The target was a DUF2059 domain-containing protein from Alteromonas.

Target sequence: MKFISFLSLFLWTSLSVASPELDEAKALLDTMNAKEQYKVVAIQAKEQLDLNSEQMLQFSGKIYEEMARIYSEVYTQEELEAIRQFYESSAGQAFLNKKPLLTEKYMSVINQLASDFVD

Starting minibinder sequence: SEPLLREFFSRYREIMKNGDPEARAIASLTEFVLGDYAQSPDFLKNPDSPNAKRILRKMVDVLEKILKKIRQ

Predicted structure:
């Protein structure tokens, strides 16, 4: 059992080895405030899976780690850095900060669709 | 903001279960817009702000309007 436990621990740490791509993927996700966004996903999961508050926090953290890993596998370090620089630029900040205005315009159209549905 | 999000997803699930294709399409579009709005710094910095609550209430009200029709 000690040999199996030691080998299992060694394999686990090997799978969790940080990389420059993973570090940059997390920097990008942090720039986008991704952890806070995943709380919305956790609330939806709570309604479907009957999760408590601790399970919701663990679920959102799991999503963050998996998304960082996926980004690190899909994009090069240079691409991740460039995407992060866009989000930090004036254009990227305008894109993010104007989402409330964009949302209000979307909701005007959607409200009309709903009104037409009920009439 | 968590109470409003719970109201939203509760109504969303009922529409997806009981609604016709048009009702489900409108609810799905509203859920997409919720996801896009949830990326905004205004929401993320203070999801309980009066502006965030007002915007989320608009989304909940759309779903409630649809549900009243479905329940007839």
């Amino acid at each position: 059992m000690k040999f199996i436990s030691f080998l299992s621990l060694f394999l686990w740490t090997s799978l969790s080895v940080a990389s420059p791509e993973l570090d940059e993927a997390k920097a990008l996700l942090d720039t986008m405030n991704a952890k806070e966004q995943y709380k919305v996903v956790a609330i939806q999961a709570k309604e479907q899976l009957d999760l408590n508050s601790e399970q919701m926090l663990q679920f959102s953290g799991k999503i963050y780690e998996e998304m960082a890993r996926i980004y690190s596998e899909v994009y090069t370090q240079e691409e991740l850095e460039a995407i992060r620089q866009f989000y930090e630029s004036s254009a990227g900040q305008a894109f993010l900060n104007k989402k409330p205005l964009l949302t209000e315009k979307y909701m005007s159209v959607i409200n009309q669709l709903a009104s037409d549905f009920v009439d | 903001s968590e109470p409003l999000l719970r109201e939203f997803f509760s109504r969303y699930r009922e529409i997806m279960k009981n609604g016709d294709p048009e009702a489900r399409a409108i609810a799905s579009l509203t859920e997409f817009v919720l996801g896009d709005y949830a990326q905004s710094p205004d929401f993320l910095k203070n999801p309980d702000s009066p502006n965030a609550k007002r915007i989320l209430r608009k989304m909940v009200d759309v779903l409630e309007k649809i549900l009243k029709k479905i329940r007839q």

All structures and binding effects described here were computed, not measured in the laboratory.

The first mutant was I66->K, in helix 4 of the binder, where the isoleucine rested against target A114 and F117. According to the prediction, it bound far worse than the starting design, which remained the baseline. The complex could not be modelled reliably, plausibly because a charged side chain was a poor match for this nonpolar patch.

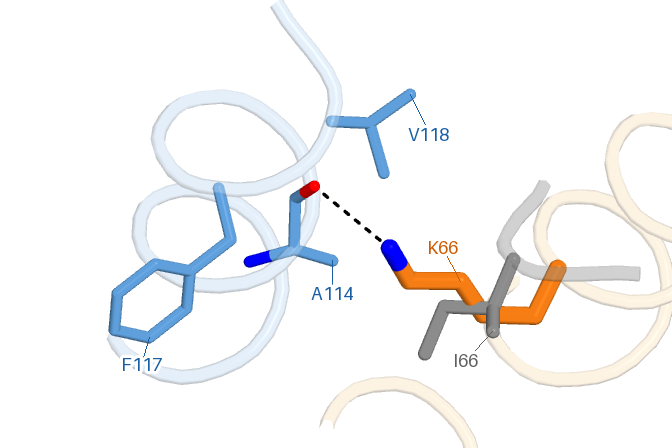
I66->K beside target A114, F117 and V118, with the old side chain in gray, the new one in orange and target residues in blue. Only one of the repeated predictions is pictured each time, with dashes for its possible hydrogen bonds; only those that persist from model to model count as bonds in the text.

G35->M changed a helix 2 glycine that had no consistent contact with the target. With it in place, the target was predicted to be engaged better, and this mutant became the baseline. The methionine lay against target V40 and V41, and its backbone hydrogen-bonded to Q37. It probably covered unused hydrophobic surface, and may also have steadied the helix.

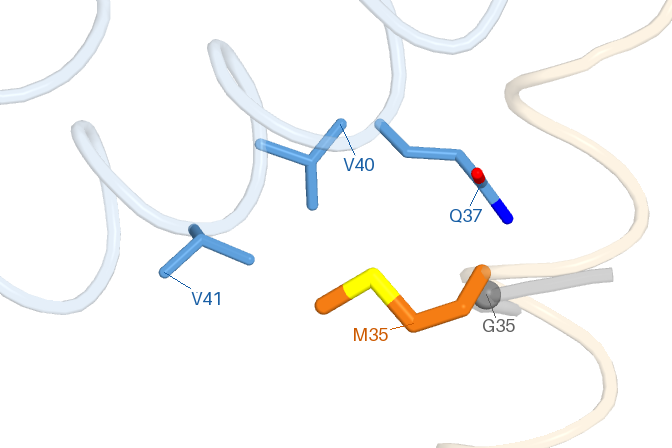
G35->M with target Q37, V40 and V41.

Next door, L34->Y replaced a leucine touching target V40. The mutation undermined the predicted interaction and was dropped. The tyrosine only grazed target V40 and Q44, while binder F9 and M35 both lost V40, suggesting that the ring disturbed the packing around it.

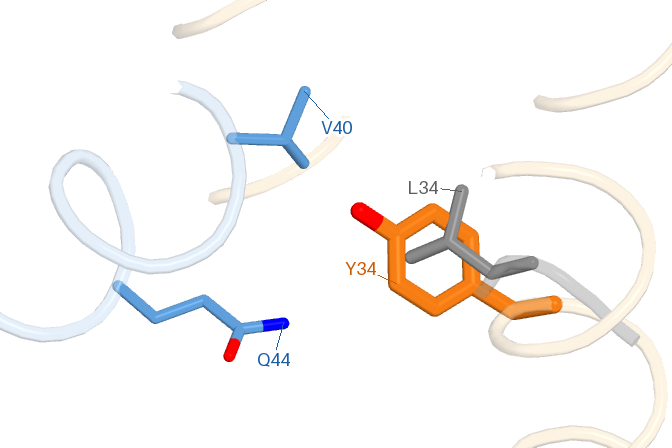
L34->Y with target V40 and Q44.

F43->S, in helix 3, replaced another residue in contact with target V40. This mutant was predicted to bind far worse than the baseline. Serine made no lasting contact, and binder M35 lost target V41. Such a small polar residue likely left a gap in the hydrophobic cluster.

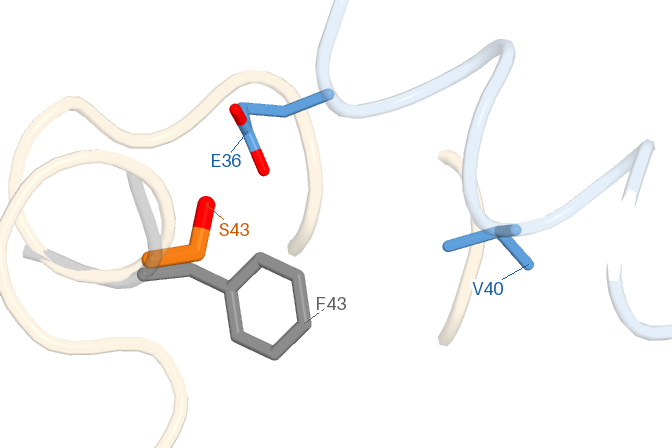
F43->S with target E36 and V40.

R6->K and E22->I were made together. In helix 1, R6 formed a salt bridge with target E47 but sat near the like-charged K46; in helix 2, E22 touched target F117. With both in place, the target was engaged about as well in the model, and the baseline stayed. K6 retained the salt bridge and I22 the F117 contact, so little had changed at the interface.

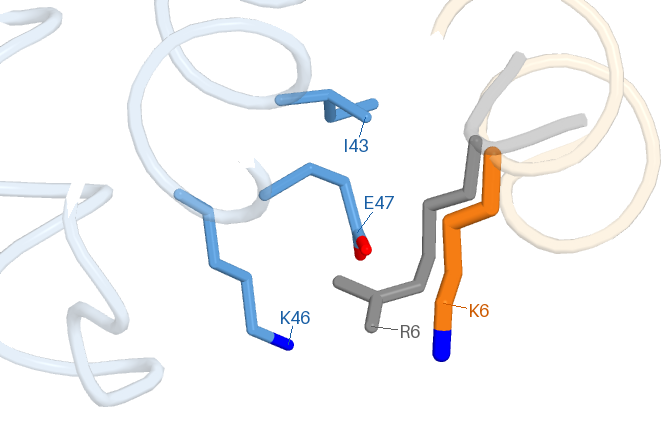
R6->K with target I43, K46 and E47.

The next mutant combined M35->R, at the methionine covering target V40 and V41, with P41->V, at a helix 3 proline against target L96 and N97. The pair severely undermined the computed interaction. Binder V41 kept the proline's contacts, whereas R35 traded both target valines for a hydrogen bond to Q44. Lost hydrophobic cover was a plausible cause, though neither mutation was tested alone.

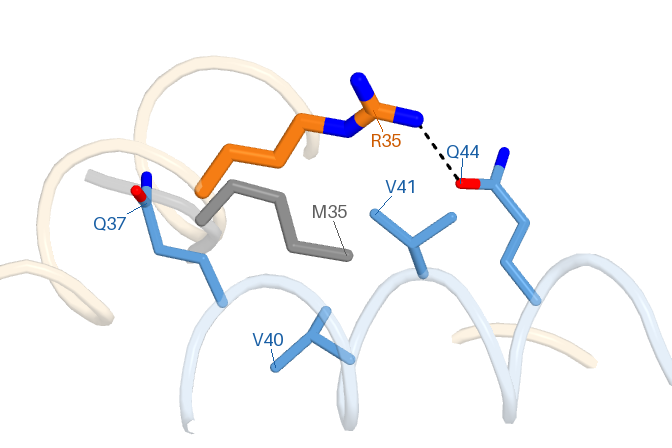
M35->R with target Q37, V40, V41 and Q44.

I55->F enlarged a helix 4 residue that only brushed target P100 and T103. According to the prediction, the mutant bound far worse than the baseline. The ring reached target P100, T103 and E104, but binder D20, T30 and L34 each lost a contact. The extra bulk may have shifted the binder out of its close fit.

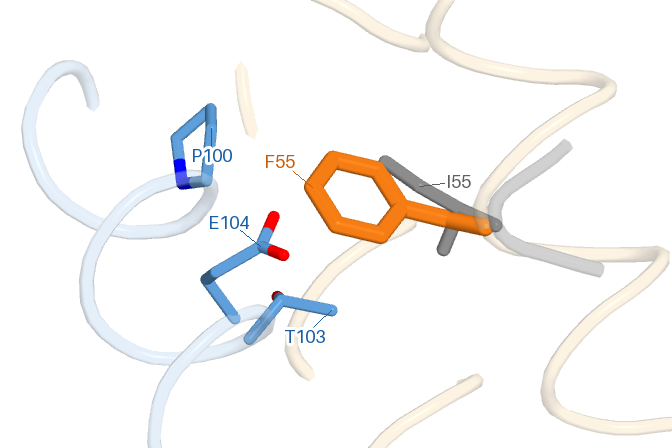
I55->F with target P100, T103 and E104.

Q39->L and S40->Q altered the end of helix 2 and the following loop. Q39 hydrogen-bonded to target M32, N33 and Q37 and touched K99, while S40 touched target P100. With these mutations, predicted engagement was far worse, and no dependable binding arrangement emerged. Leucine could not have made the glutamine's side-chain hydrogen bonds, although the larger residue at 40 might also have been responsible.

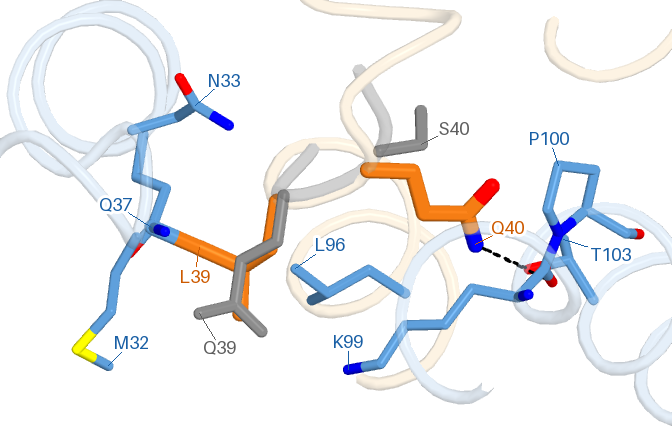
Q39->L and S40->Q with target M32, N33, Q37, L96, K99, P100 and T103.

F9->L removed a helix 1 ring lying against target V40 and Q44. The change greatly weakened the modelled interaction. Leucine touched target I43 and Q44 but not V40, and binder E2 lost its hold on target I43 and K46. The full ring seemed necessary to seat this helix.

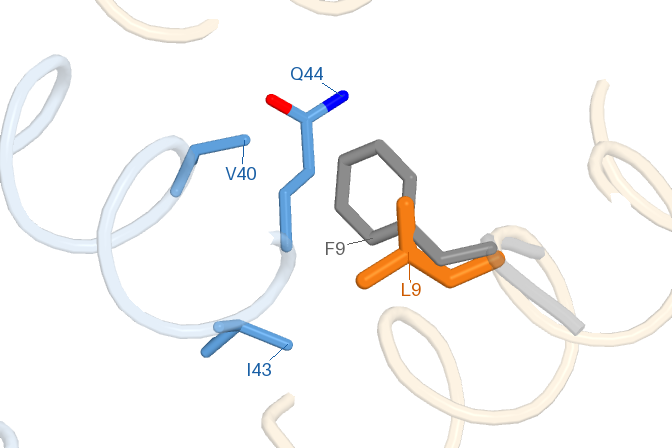
F9->L with target V40, I43 and Q44.

Q39->Y revisited the glutamine that bonded to target M32, N33 and Q37, this time alone. The mutant was predicted to bind far worse than the baseline. Tyrosine touched target M32, N33, A34, Q37 and K99 and kept the bonds to N33 and Q37, but lost the one to the M32 backbone. Both replacements at 39 were consistent with a site that needed glutamine's slim shape and amide group.

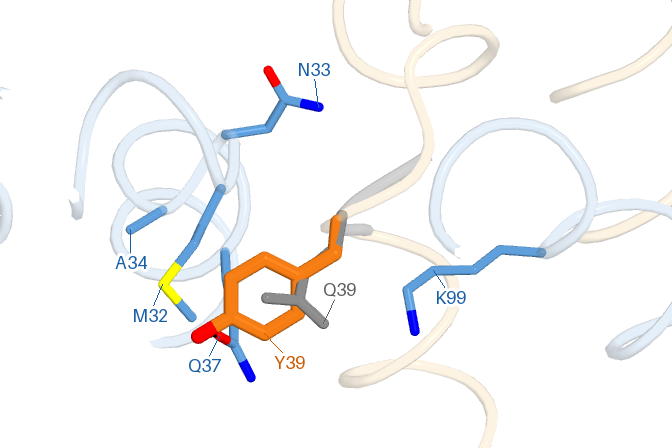
Q39->Y with target M32, N33, A34, Q37 and K99.

V62->Y changed a helix 4 valine nestled among target M107, I110 and N111. With tyrosine there, the target was expected to be engaged far worse. The mutant had no trustworthy bound structure, so crowding by the much larger side chain was only a likely explanation.

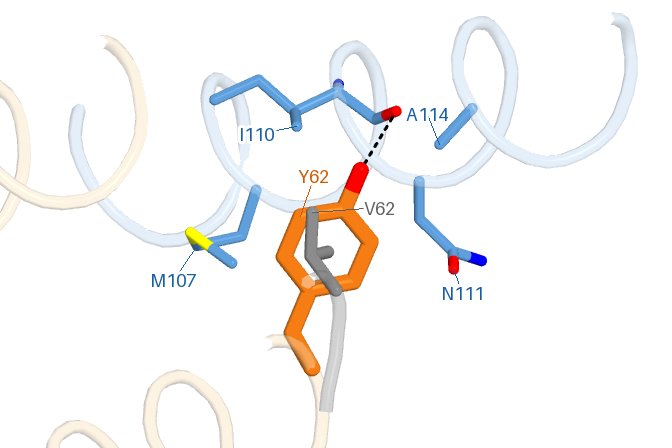
V62->Y with target M107, I110, N111 and A114.

A38->V added bulk to a helix 2 alanine touching target Q37. The predicted interaction was reinforced, and this mutant, which also carried G35->M, became the baseline. Valine reached target E36 and V40 as well as Q37, apparently filling a small space. Binder L34 and F43 gave up their contacts with V40, and M35 its contact with target V41.

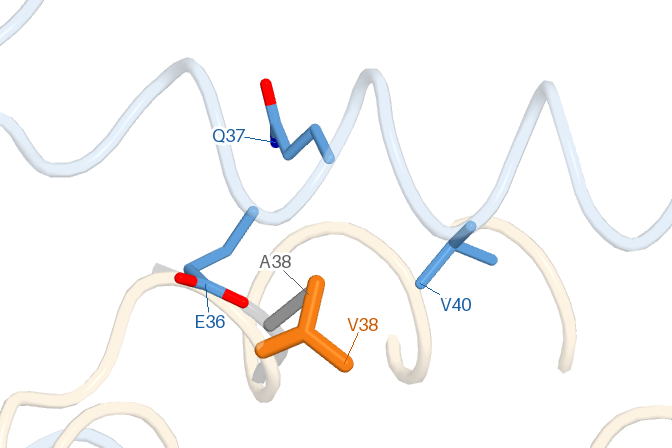
A38->V with target E36, Q37 and V40.

D20->E and A23->I lengthened a loop residue and a helix 2 residue, both touching target F117. According to the prediction, the mutant bound worse than the baseline. I23 still met F117, but E20 hardly did, and binder I26 lost target L113. There may have been little spare room around F117, though the two effects could not be separated.

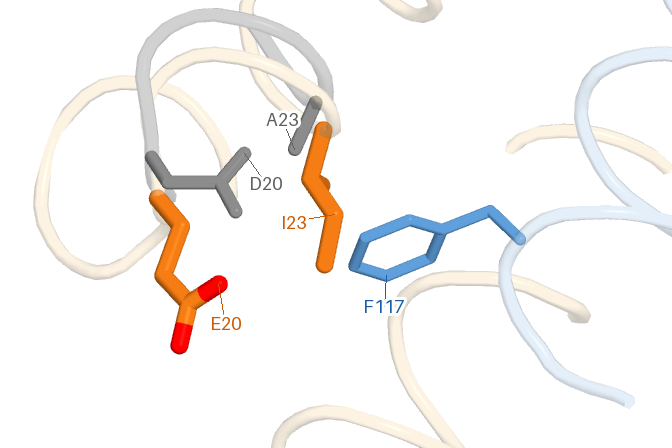
D20->E and A23->I with target F117.

K65->R replaced a helix 4 lysine that hydrogen-bonded to target N111 and S115 and lay along A114 and V118. With arginine in place, the target was engaged about equally well in the model, and the lysine was retained. Both hydrogen bonds survived while the A114 and V118 contacts went, suggesting that the polar bonds mattered more here.

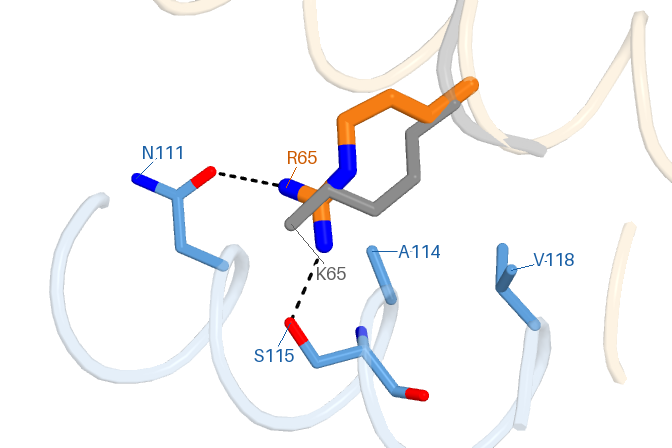
K65->R with target N111, A114, S115 and V118.

D36->W removed a helix 2 aspartate that formed a salt bridge with target K99. The mutation undermined the computed interaction. Tryptophan spread over target F95, K99, L102 and Y106 and made a backbone hydrogen bond with K99, yet this evidently did not repay the lost charge pairing.

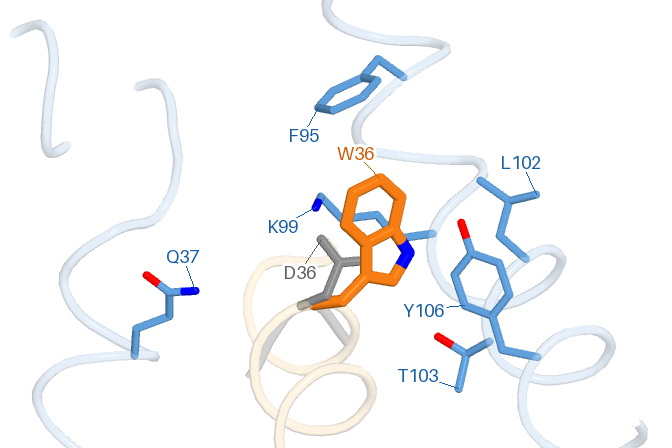
D36->W with target Q37, F95, K99, L102, T103 and Y106.

K65->F returned to the lysine bonded to target N111 and S115. This mutant was predicted to bind worse than the baseline. The ring kept the contacts with target A114 and V118 but made neither hydrogen bond. Taken with the arginine result, this pointed to a need for a long hydrogen-bond donor.

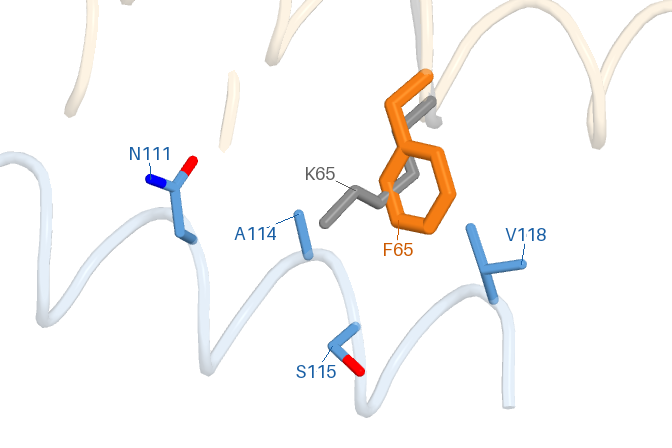
K65->F with target N111, A114, S115 and V118.

L5->Q and P41->K came together. In helix 1, L5 touched target V40 and I43, while P41 sat against target L96 and N97. With both mutations, modelled engagement was worse than for the baseline. Q5 lost V40, and K41 lost N97 while gaining a hydrogen bond to target Q93. Either loss of nonpolar packing could have been the cause.

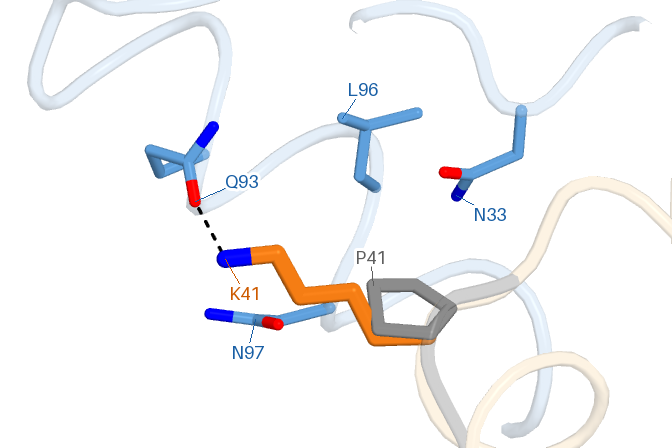
P41->K with target N33, Q93, L96 and N97.

R6->L was paired with L44->A. R6 lay close to the positive charge of target K46, and L44, in helix 3, touched target E36. Together they reinforced the predicted interaction, and the mutant became the baseline. L6 settled against target I43 and K46, and A44 touched target N33 and E36. Relief of charge repulsion would fit the earlier neutral result with lysine at 6, but the smaller residue at 44 may have contributed too.

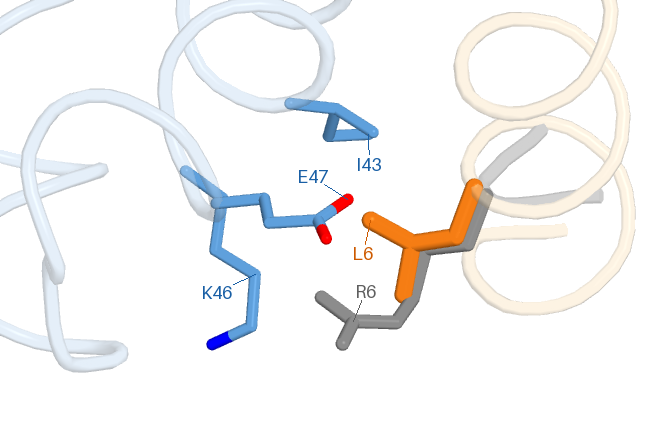
R6->L with target I43, K46 and E47.

F43->V and R54->K changed a phenylalanine that by now only skimmed target E36 and a helix 4 arginine salt-bridged to target E104. According to the prediction, the mutant bound much like the baseline, which was kept. V43 also skimmed E36, and K54 had no stable contact. Binder K58 still paired with E104, perhaps making the second bridge dispensable. Unlike the earlier serine, valine was nonpolar, and it came after binder V38 had taken up contact with target V40; either might explain the tolerance.

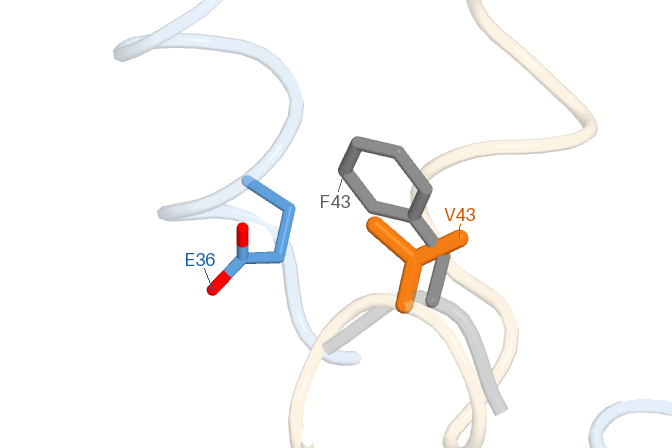
F43->V with target E36.

The best design carried R6->L, G35->M, A38->V and L44->A. It was predicted to bind far better than the starting design, with a confidently modelled interface.

Final sequence: SEPLLLEFFSRYREIMKNGDPEARAIASLTEFVLMDYVQSPDFAKNPDSPNAKRILRKMVDVLEKILKKIRQ

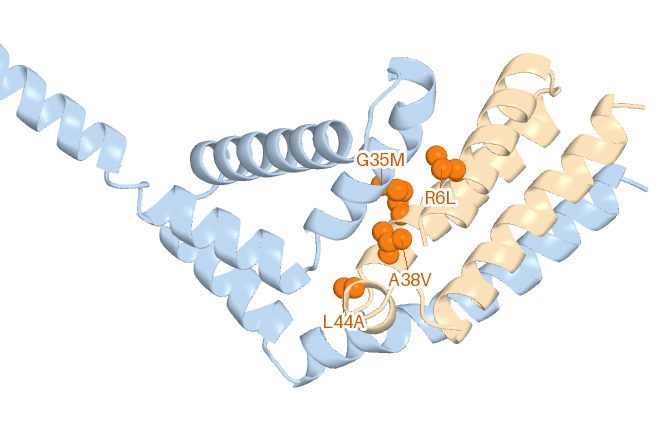
The final complex, with the target in pale blue, the binder in pale orange and the side chains that differ from the start as orange spheres.

Overall, the predictions favored closely fitted nonpolar side chains on two target surfaces. Around target V40 and I43, these were F9, M35 and V38, with leucine preferred to tyrosine at 34; L6 and A44 helped as a pair. Along the target stretch from M107 to F117, they favored keeping the small V62 and the hydrophobic I66, with binder I26, L29 and V33 also covering this face.

Among polar residues, the predictions favored Q39 for its bonds near target M32 and Q37, an acidic D36 opposite target K99, and lysine or arginine at 65 for target N111 and S115. They argued against putting charged or small polar residues into hydrophobic contacts, and against aromatic rings at binder positions 34, 36, 39, 55, 62 and 65. Several of those rings touched more of the target yet lowered predicted binding, so fit and preserved polar bonds appeared to matter more than added contact.